# Nanobody designs against a DUF469 domain-containing protein

The target is a DUF469 domain-containing protein from Gammaproteobacteria, or possibly one domain of it: MTTSTKNRRLRKKLYLDEFAVMGFDFSCKLNAESGLDPEQFFDTLIDFIDAQDLMIDIGGSKFEFVGYVTTAARYGSATEANRTDLTALLSSIAGVEDVVVSEMTDAYYGM

The starting nanobody, numbered sequentially along its chain, is: QVQLVESGGGLVQAGDSLRLSCAASGRISKNYVMAWFRQAPGKEREFVAAIKWSDGSTYYADSVRGRFTISKDNAKNTVNLRMNSLKSEDTAIYYCAATVWGLGADPKSPDNAIYWGQGTQVTVSS

Co-folded model of the target and the binder:
């Protein structure tokens, strides 16, 4: 499987093996007809992300977007609890639709 | 909840420099991207520059790259735009904005900003 002989310092520098950084994607839509305020929604989302010590990178539009979530910690990964809690948050908000949350993937190497 | 207030606008001559400042009256999340947009008379609001609050990574529109510099001051809770070599086409109302989008094509749309300041006028005379 692995022919890598990289020492620990190189594995840490390159985020390999035990230093891999795992995150997850999600996507959803905000129903404009629902009365949901997008500004308040994003405040809620960002407060949650901050409280969980996570980072998020969002693409798409205000009403239909994807997010990639990783830990804010210098080393480490987002956890299954983070993933489960975000899914619960998104599912709990009236007007949020088509919630899809991915399996964990490597943030640097695209697993 | 964040409120943004721009300052530093004014009337200058082509070739001059000007520094805009944006003060935030609330906590800026490390997950925010702070940006400057501008709107010239009769045109749509367009992206100028952005800075990631978390790590200070900067991004510029092609029309201002090399002339404008965006920066942040965590202690003062401010975002600044230093504008050098100003041209008449830089005349616009400049707006500070907060967004969470990545800096691809969609995040440069003004429609994706969460918070806006009131704007500050910059006028560059020939």

All structures and binding outcomes here are computed predictions, and none comes from an experiment.

## D106G

Making D106G in the binder's CDR3 leaves predicted binding about the same. Neither aspartate nor glycine holds a steady contact with the target, so the charge seems to matter little. The starting nanobody remains the working design.

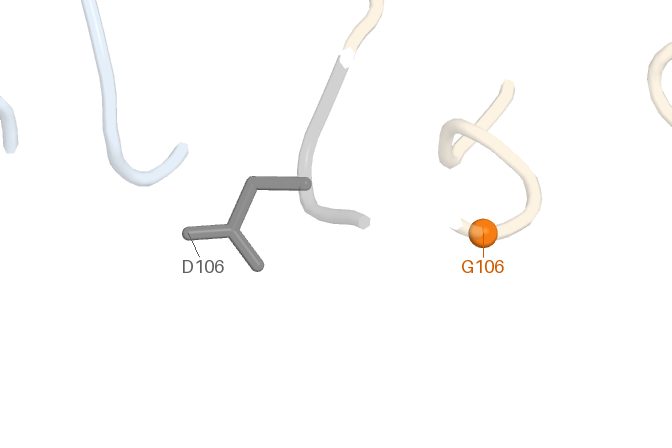
D106G with the old binder laid onto the new pose, old side chains in gray, new in orange and target residues in blue, though none is near enough to draw here. In every panel, a dashed line is a polar contact in that particular model; only those that persist from model to model count as bonds in the text.

## V100I

With V100I in CDR3, the nanobody is predicted to bind about as well. Isoleucine, like valine, rests against the target's helical Phe42 and Ile46 and strand residue Ile58. This hydrophobic patch appears to accept the extra carbon without rewarding it, and the change is dropped.

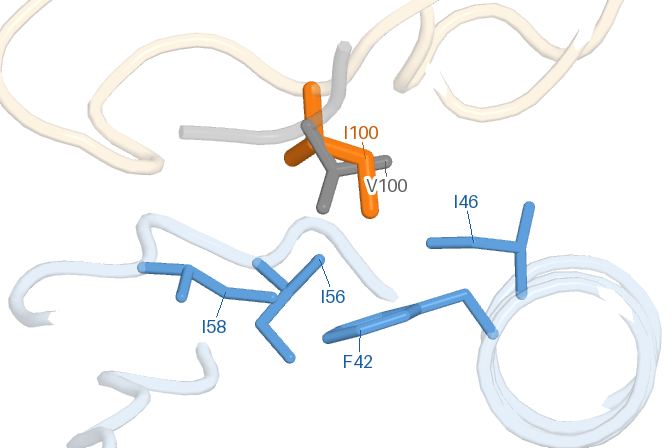
V100I beside target Phe42, Ile46, Ile56 and Ile58.

## K30F, Y32I and D106Q

Combining K30F and Y32I in CDR1 with D106Q in CDR3 gives a design predicted to bind far worse. Previously, binder Lys30 lay against target Met55 and binder Tyr32 against target Ile46; now no reliable pose emerges. Since Asp106 made no steady contact, the CDR1 changes are the likelier cause. None is kept.

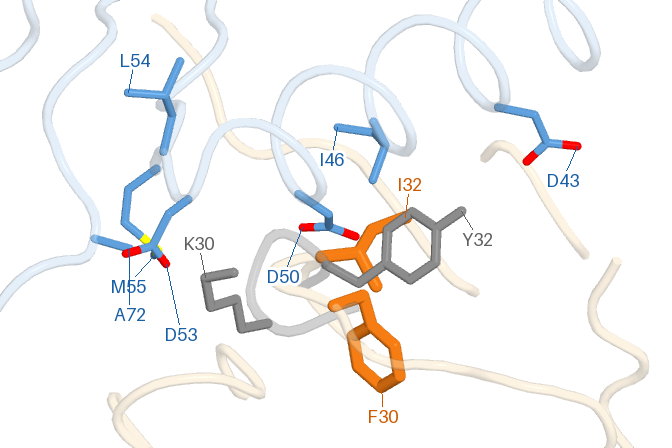
K30F and Y32I laid onto the earlier pose, near target Ile46, Asp50 and Met55.

## K30V, N31S and G102S

K30V and N31S in CDR1, with G102S in CDR3, are predicted to make binding much worse. Binder Asn31 had hydrogen-bonded to target Asp50 and the backbone of Leu54 and Ile56, while binder Gly102 bonded through its backbone to target Asp57 and Ile58. Several links to the target's strand are altered at once, and without a dependable pose no single change can be blamed. The design is discarded.

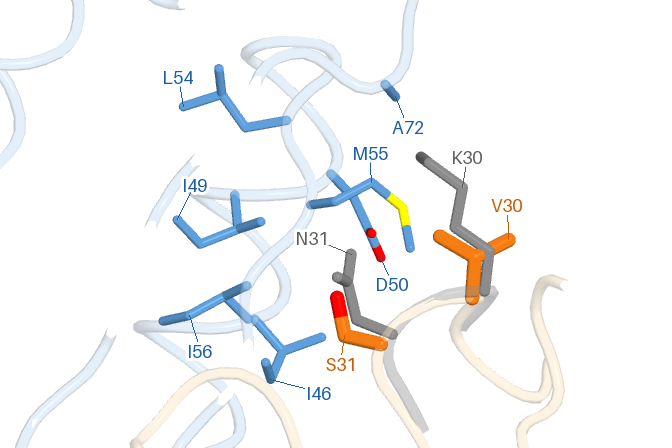
N31S and K30V laid onto the earlier pose, near target Asp50, Leu54, Met55 and Ile56.

## R27N

Predicted binding is essentially unchanged by R27N in CDR1. Arginine forms a salt bridge with target Asp50, whereas the shorter, neutral asparagine finds no steady partner. The bridge therefore seems dispensable, perhaps because binder Ser29 and Asn31 also engage Asp50. Arg27 stays.

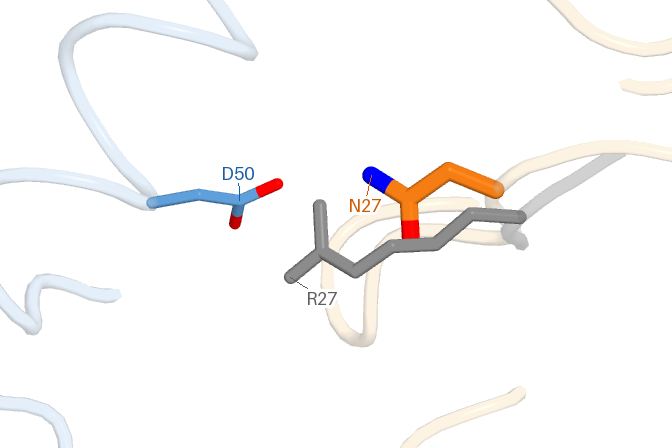
R27N beside target Asp50.

## W101L, G102Y and Y115H

The CDR3 changes W101L, G102Y and Y115H yield a design predicted to bind about equally well. Tryptophan covered target Phe42, Ile58, Ser61 and Lys62, of which leucine retains only Ile58. Binder Tyr102 merely grazes that residue and lacks glycine's backbone bonds, while binder His115 preserves the hydrogen bond to target Asp43. The contacts do not explain why these losses cost so little. The working design stands.

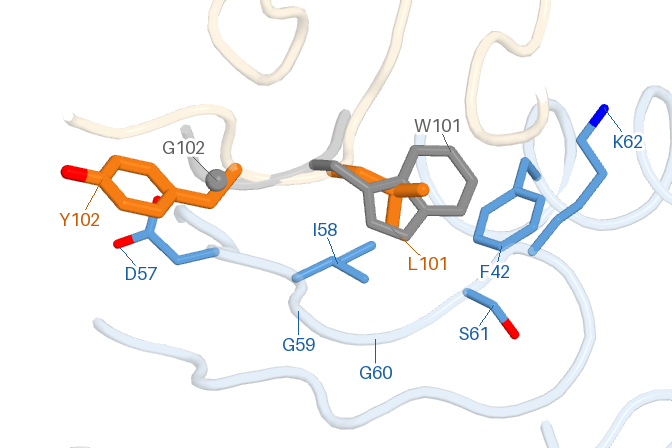
W101L and G102Y near target Phe42, Asp57, Ile58 and Lys62.

## A113V

A113V in CDR3 is predicted to bind better and becomes the working design. Both residues hydrogen-bond through their backbone to target Lys62, and binder Arg27 actually loses its salt bridge. The contacts thus offer no explanation, although branched valine might steady the loop.

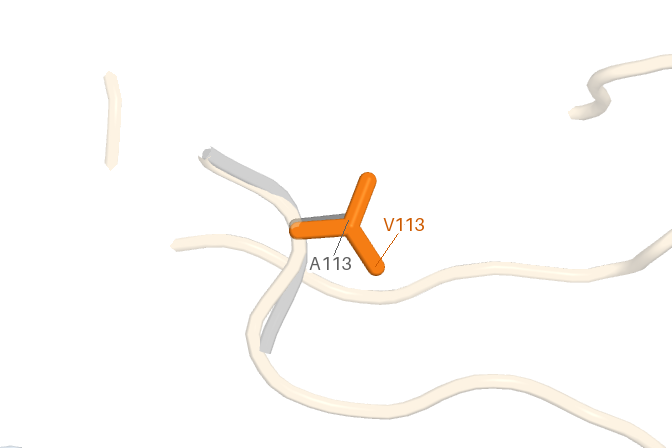
A113V, with no target residue close enough to draw.

## N31S, V100L and L103Y

Predicted binding is better again with N31S in CDR1 and V100L and L103Y in CDR3. Serine gives up much of asparagine's network but still touches target Ile56 and bonds to its backbone. Binder Leu100 keeps the hydrophobic contacts and adds a backbone-to-backbone hydrogen bond with target Ile58. Binder Tyr103 meets target Asp57, where leucine had no steady contact, and the Arg27 salt bridge returns.

A closer fit of CDR3 along the strand may account for the gain, though no change is isolated. All three are carried forward.

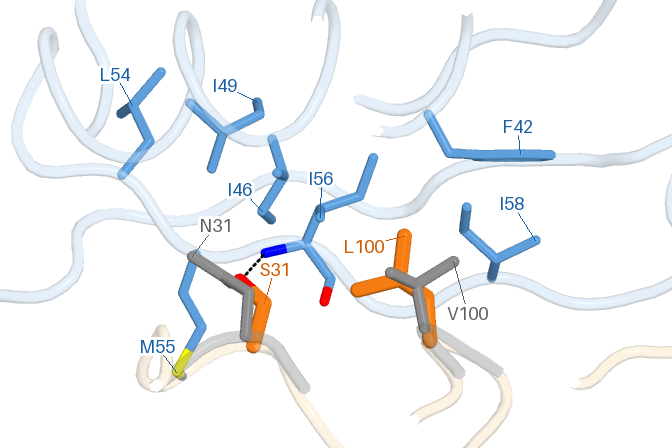
N31S and V100L near target Phe42, Ile46, Ile56 and Ile58.

## S31D, I114T and Y115R

A design bearing S31D in CDR1 and I114T and Y115R in CDR3 is predicted to bind far worse. No trustworthy pose is found. Aspartate brings negative charge near target Asp50, threonine offers less hydrophobic surface to target Phe42, and arginine replaces a ring that engaged target Glu39 and Asp43. Any of these could contribute, and all are dropped.

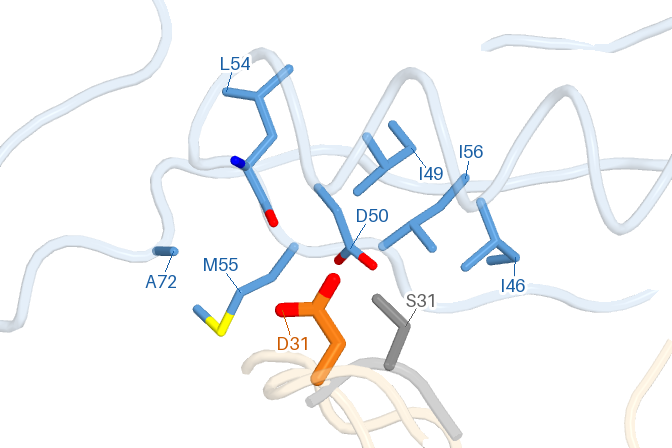
S31D near target Asp50, Leu54, Met55 and Ile56.

## S54Y, A105E and D106G

With S54Y in CDR2 and A105E and D106G in CDR3, the nanobody is predicted to bind better. Tyrosine settles against target Met55, which serine only brushed. Binder position 105 has no steady contact before or after, and glycine loses Asp106's faint contact with target Ile58, Gly59 and Gly60. Ring packing is a possible contributor, but its share cannot be separated from effects on CDR3. This becomes the working design.

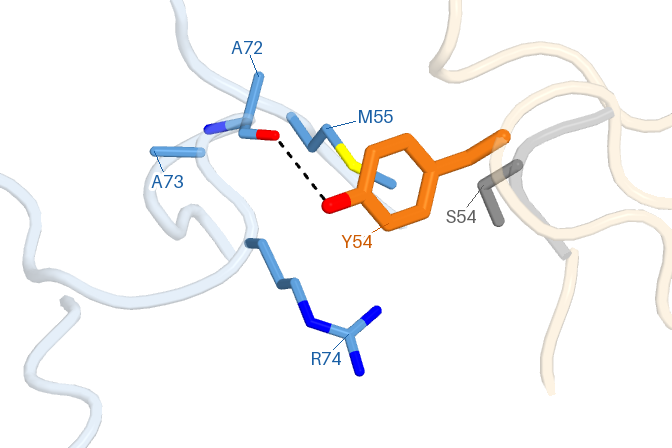
S54Y near target Met55, Ala72, Ala73 and Arg74.

## L100T, W101M and Y115F

Changing CDR3 by L100T, W101M and Y115F makes predicted binding much worse. The pose shifts: polar Thr100 leaves target Phe42 and Ile46 and bonds to Asp57 and the Ile58 backbone. Binder Met101 only skims target Asp57, abandoning tryptophan's broad contact. Binder Phe115, lacking a hydroxyl, loses the bond to target Asp43 and moves to Phe42. New polar contacts apparently cannot replace the original packing, and the design is set aside.

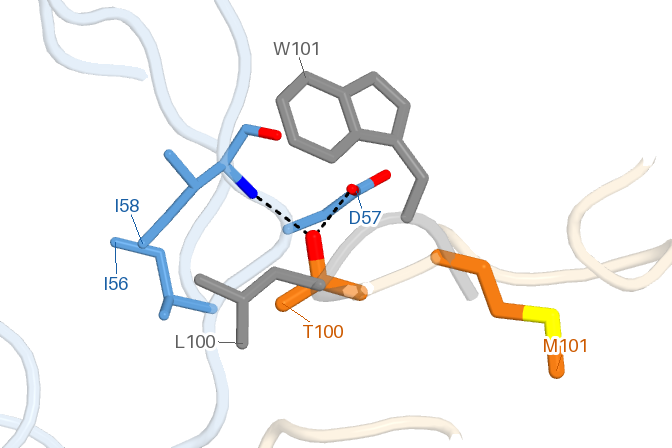
W101M and L100T near target Ile56, Asp57 and Ile58, with the old binder laid onto the new pose.

## K30Y, Y32I and W101A

Far worse binding is also predicted for K30Y and Y32I in CDR1 with W101A in CDR3. The pose cannot be placed with confidence. Alanine removes most of the side chain that covered target Phe42 and the stretch from Ile58 to Lys62. However, Y32I and an aromatic residue at binder position 30 already appeared together in a poor design, so CDR1 may be equally responsible. The changes are not adopted.

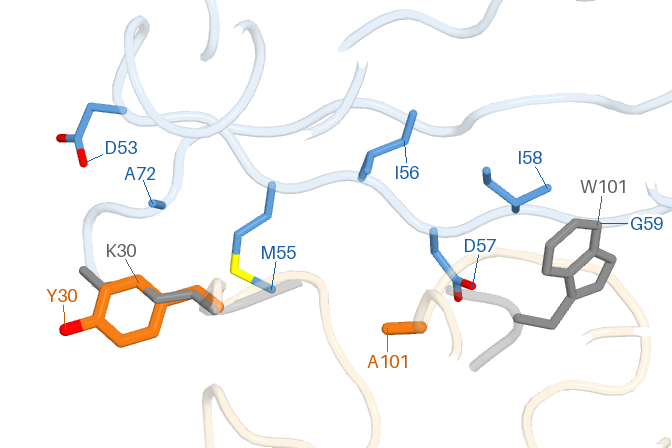
W101A and K30Y laid onto the earlier pose, near target Met55, Asp57 and Ile58.

## G102L, D111E and Y115D

G102L, D111E and Y115D, all in CDR3, produce a design predicted to bind much worse. It has no credible pose and is dropped. Aspartate at binder position 115 would face target Glu39 and Asp43, making repulsion plausible. Leucine might disturb Gly102's backbone bond to target Asp57, although tyrosine was tolerated there in another combination. Binder Asp111 had only glanced against target Lys62.

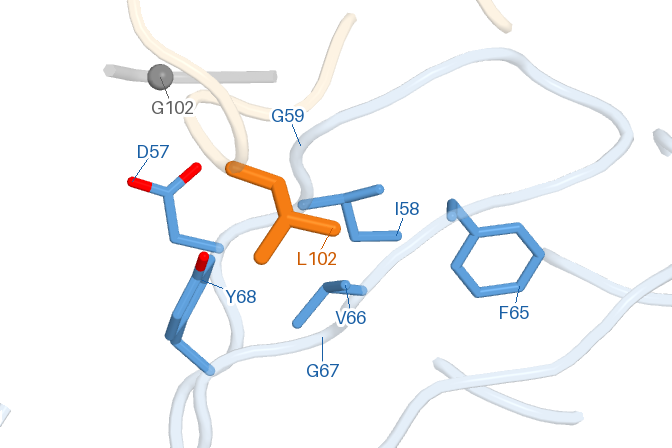
G102L laid onto the earlier pose, near target Asp57, Ile58, Gly59 and Tyr68.

## K30F, Y54F and I114Y

The nanobody is predicted to bind far worse with K30F in CDR1, Y54F in CDR2 and I114Y in CDR3. Its pose is uncertain. Binder Lys30 and Tyr54 both leaned on target Met55, which two phenylalanines might crowd, and tyrosine may fit against target Phe42 less well than isoleucine. The working design is retained.

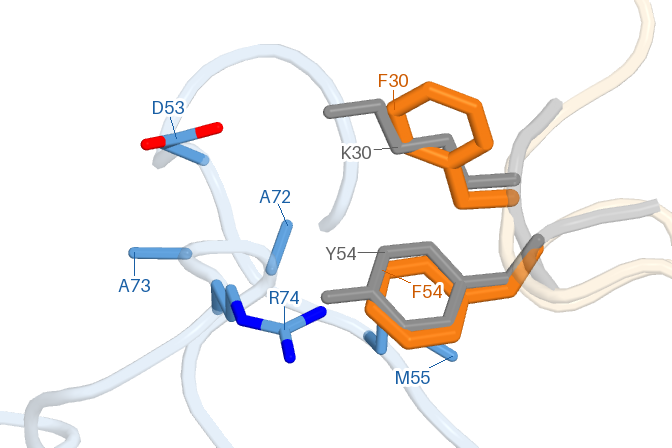
Y54F and K30F laid onto the earlier pose, near target Asp53, Met55 and Ala72.

## S29R, S31Y and Y115N

S29R and S31Y in CDR1, joined by Y115N in CDR3, leave predicted binding much worse. No convincing pose results. Binder Ser29 had touched target Ile46 and bonded to Asp50, while binder Ser31 sat against target Ile56, so large replacements may not fit between helix and strand. Asparagine also removes the ring facing target Glu39 and Asp43. None of these changes survives.

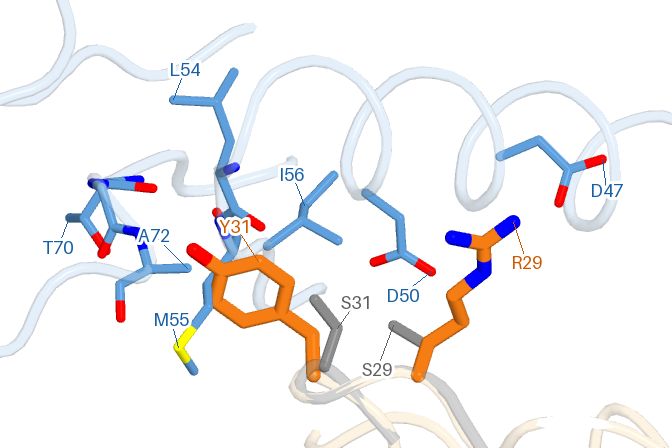
S31Y and S29R laid onto the earlier pose, near target Asp50, Met55 and Ile56.

## K30R, Y54S and Y103F

K30R in CDR1, Y54S in CDR2 and Y103F in CDR3 make little difference to predicted binding. Arginine keeps lysine's charge and contact with target Met55, and also reaches target Ala72. Serine still contacts Met55, and phenylalanine rests on target Asp57, which tyrosine by now only brushed. Neither tyrosine seems essential in this combination, which cautions against crediting S54Y alone for the earlier gain. The working design is unchanged.

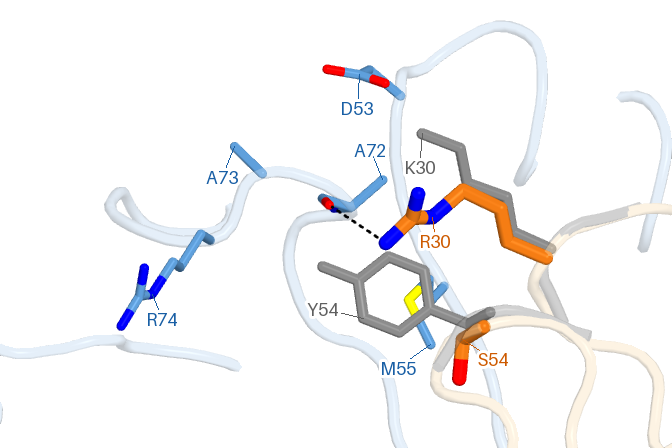
K30R and Y54S near target Asp53, Met55 and Ala72.

## The final design and what the target favors

The best design carries N31S, S54Y, V100L, L103Y, A105E, D106G and A113V. It has a confidently modelled interface and is predicted to bind far better than the starting nanobody.

Its sequence is: QVQLVESGGGLVQAGDSLRLSCAASGRISKSYVMAWFRQAPGKEREFVAAIKWYDGSTYYADSVRGRFTISKDNAKNTVNLRMNSLKSEDTAIYYCAATLWGYGEGPKSPDNVIYWGQGTQVTVSS

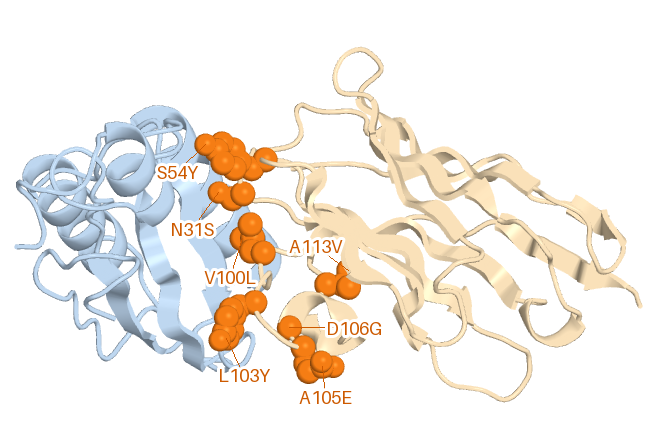
The final complex, with the target pale blue, the binder pale orange and side chains that differ from the start as orange spheres.

The predictions favor covering target Phe42, Ile46 and Ile58 with hydrophobic side chains while hydrogen-bonding to the adjoining strand. In the binder, this means an aliphatic residue at 100, tryptophan or possibly leucine at 101, isoleucine at 114 and tyrosine at 32. Valine is preferred to alanine at 113, the only gain traced to a single change.

Compact, neutral polar residues suit binder positions 29 and 31, beside target Asp50 and Ile56. Position 30 favors a long, positive side chain against target Met55. At 115, facing target Glu39 and Asp43, the predictions favor a ring that can donate a hydrogen bond, such as tyrosine or histidine. The Arg27 salt bridge appears optional.

The changes to avoid are hydrophobic or aromatic residues at binder position 30, bulk at 29 or 31, acids at 31 or 115, and polar replacements at 100 or 114. These warnings remain inferences, because each change was tested only alongside others.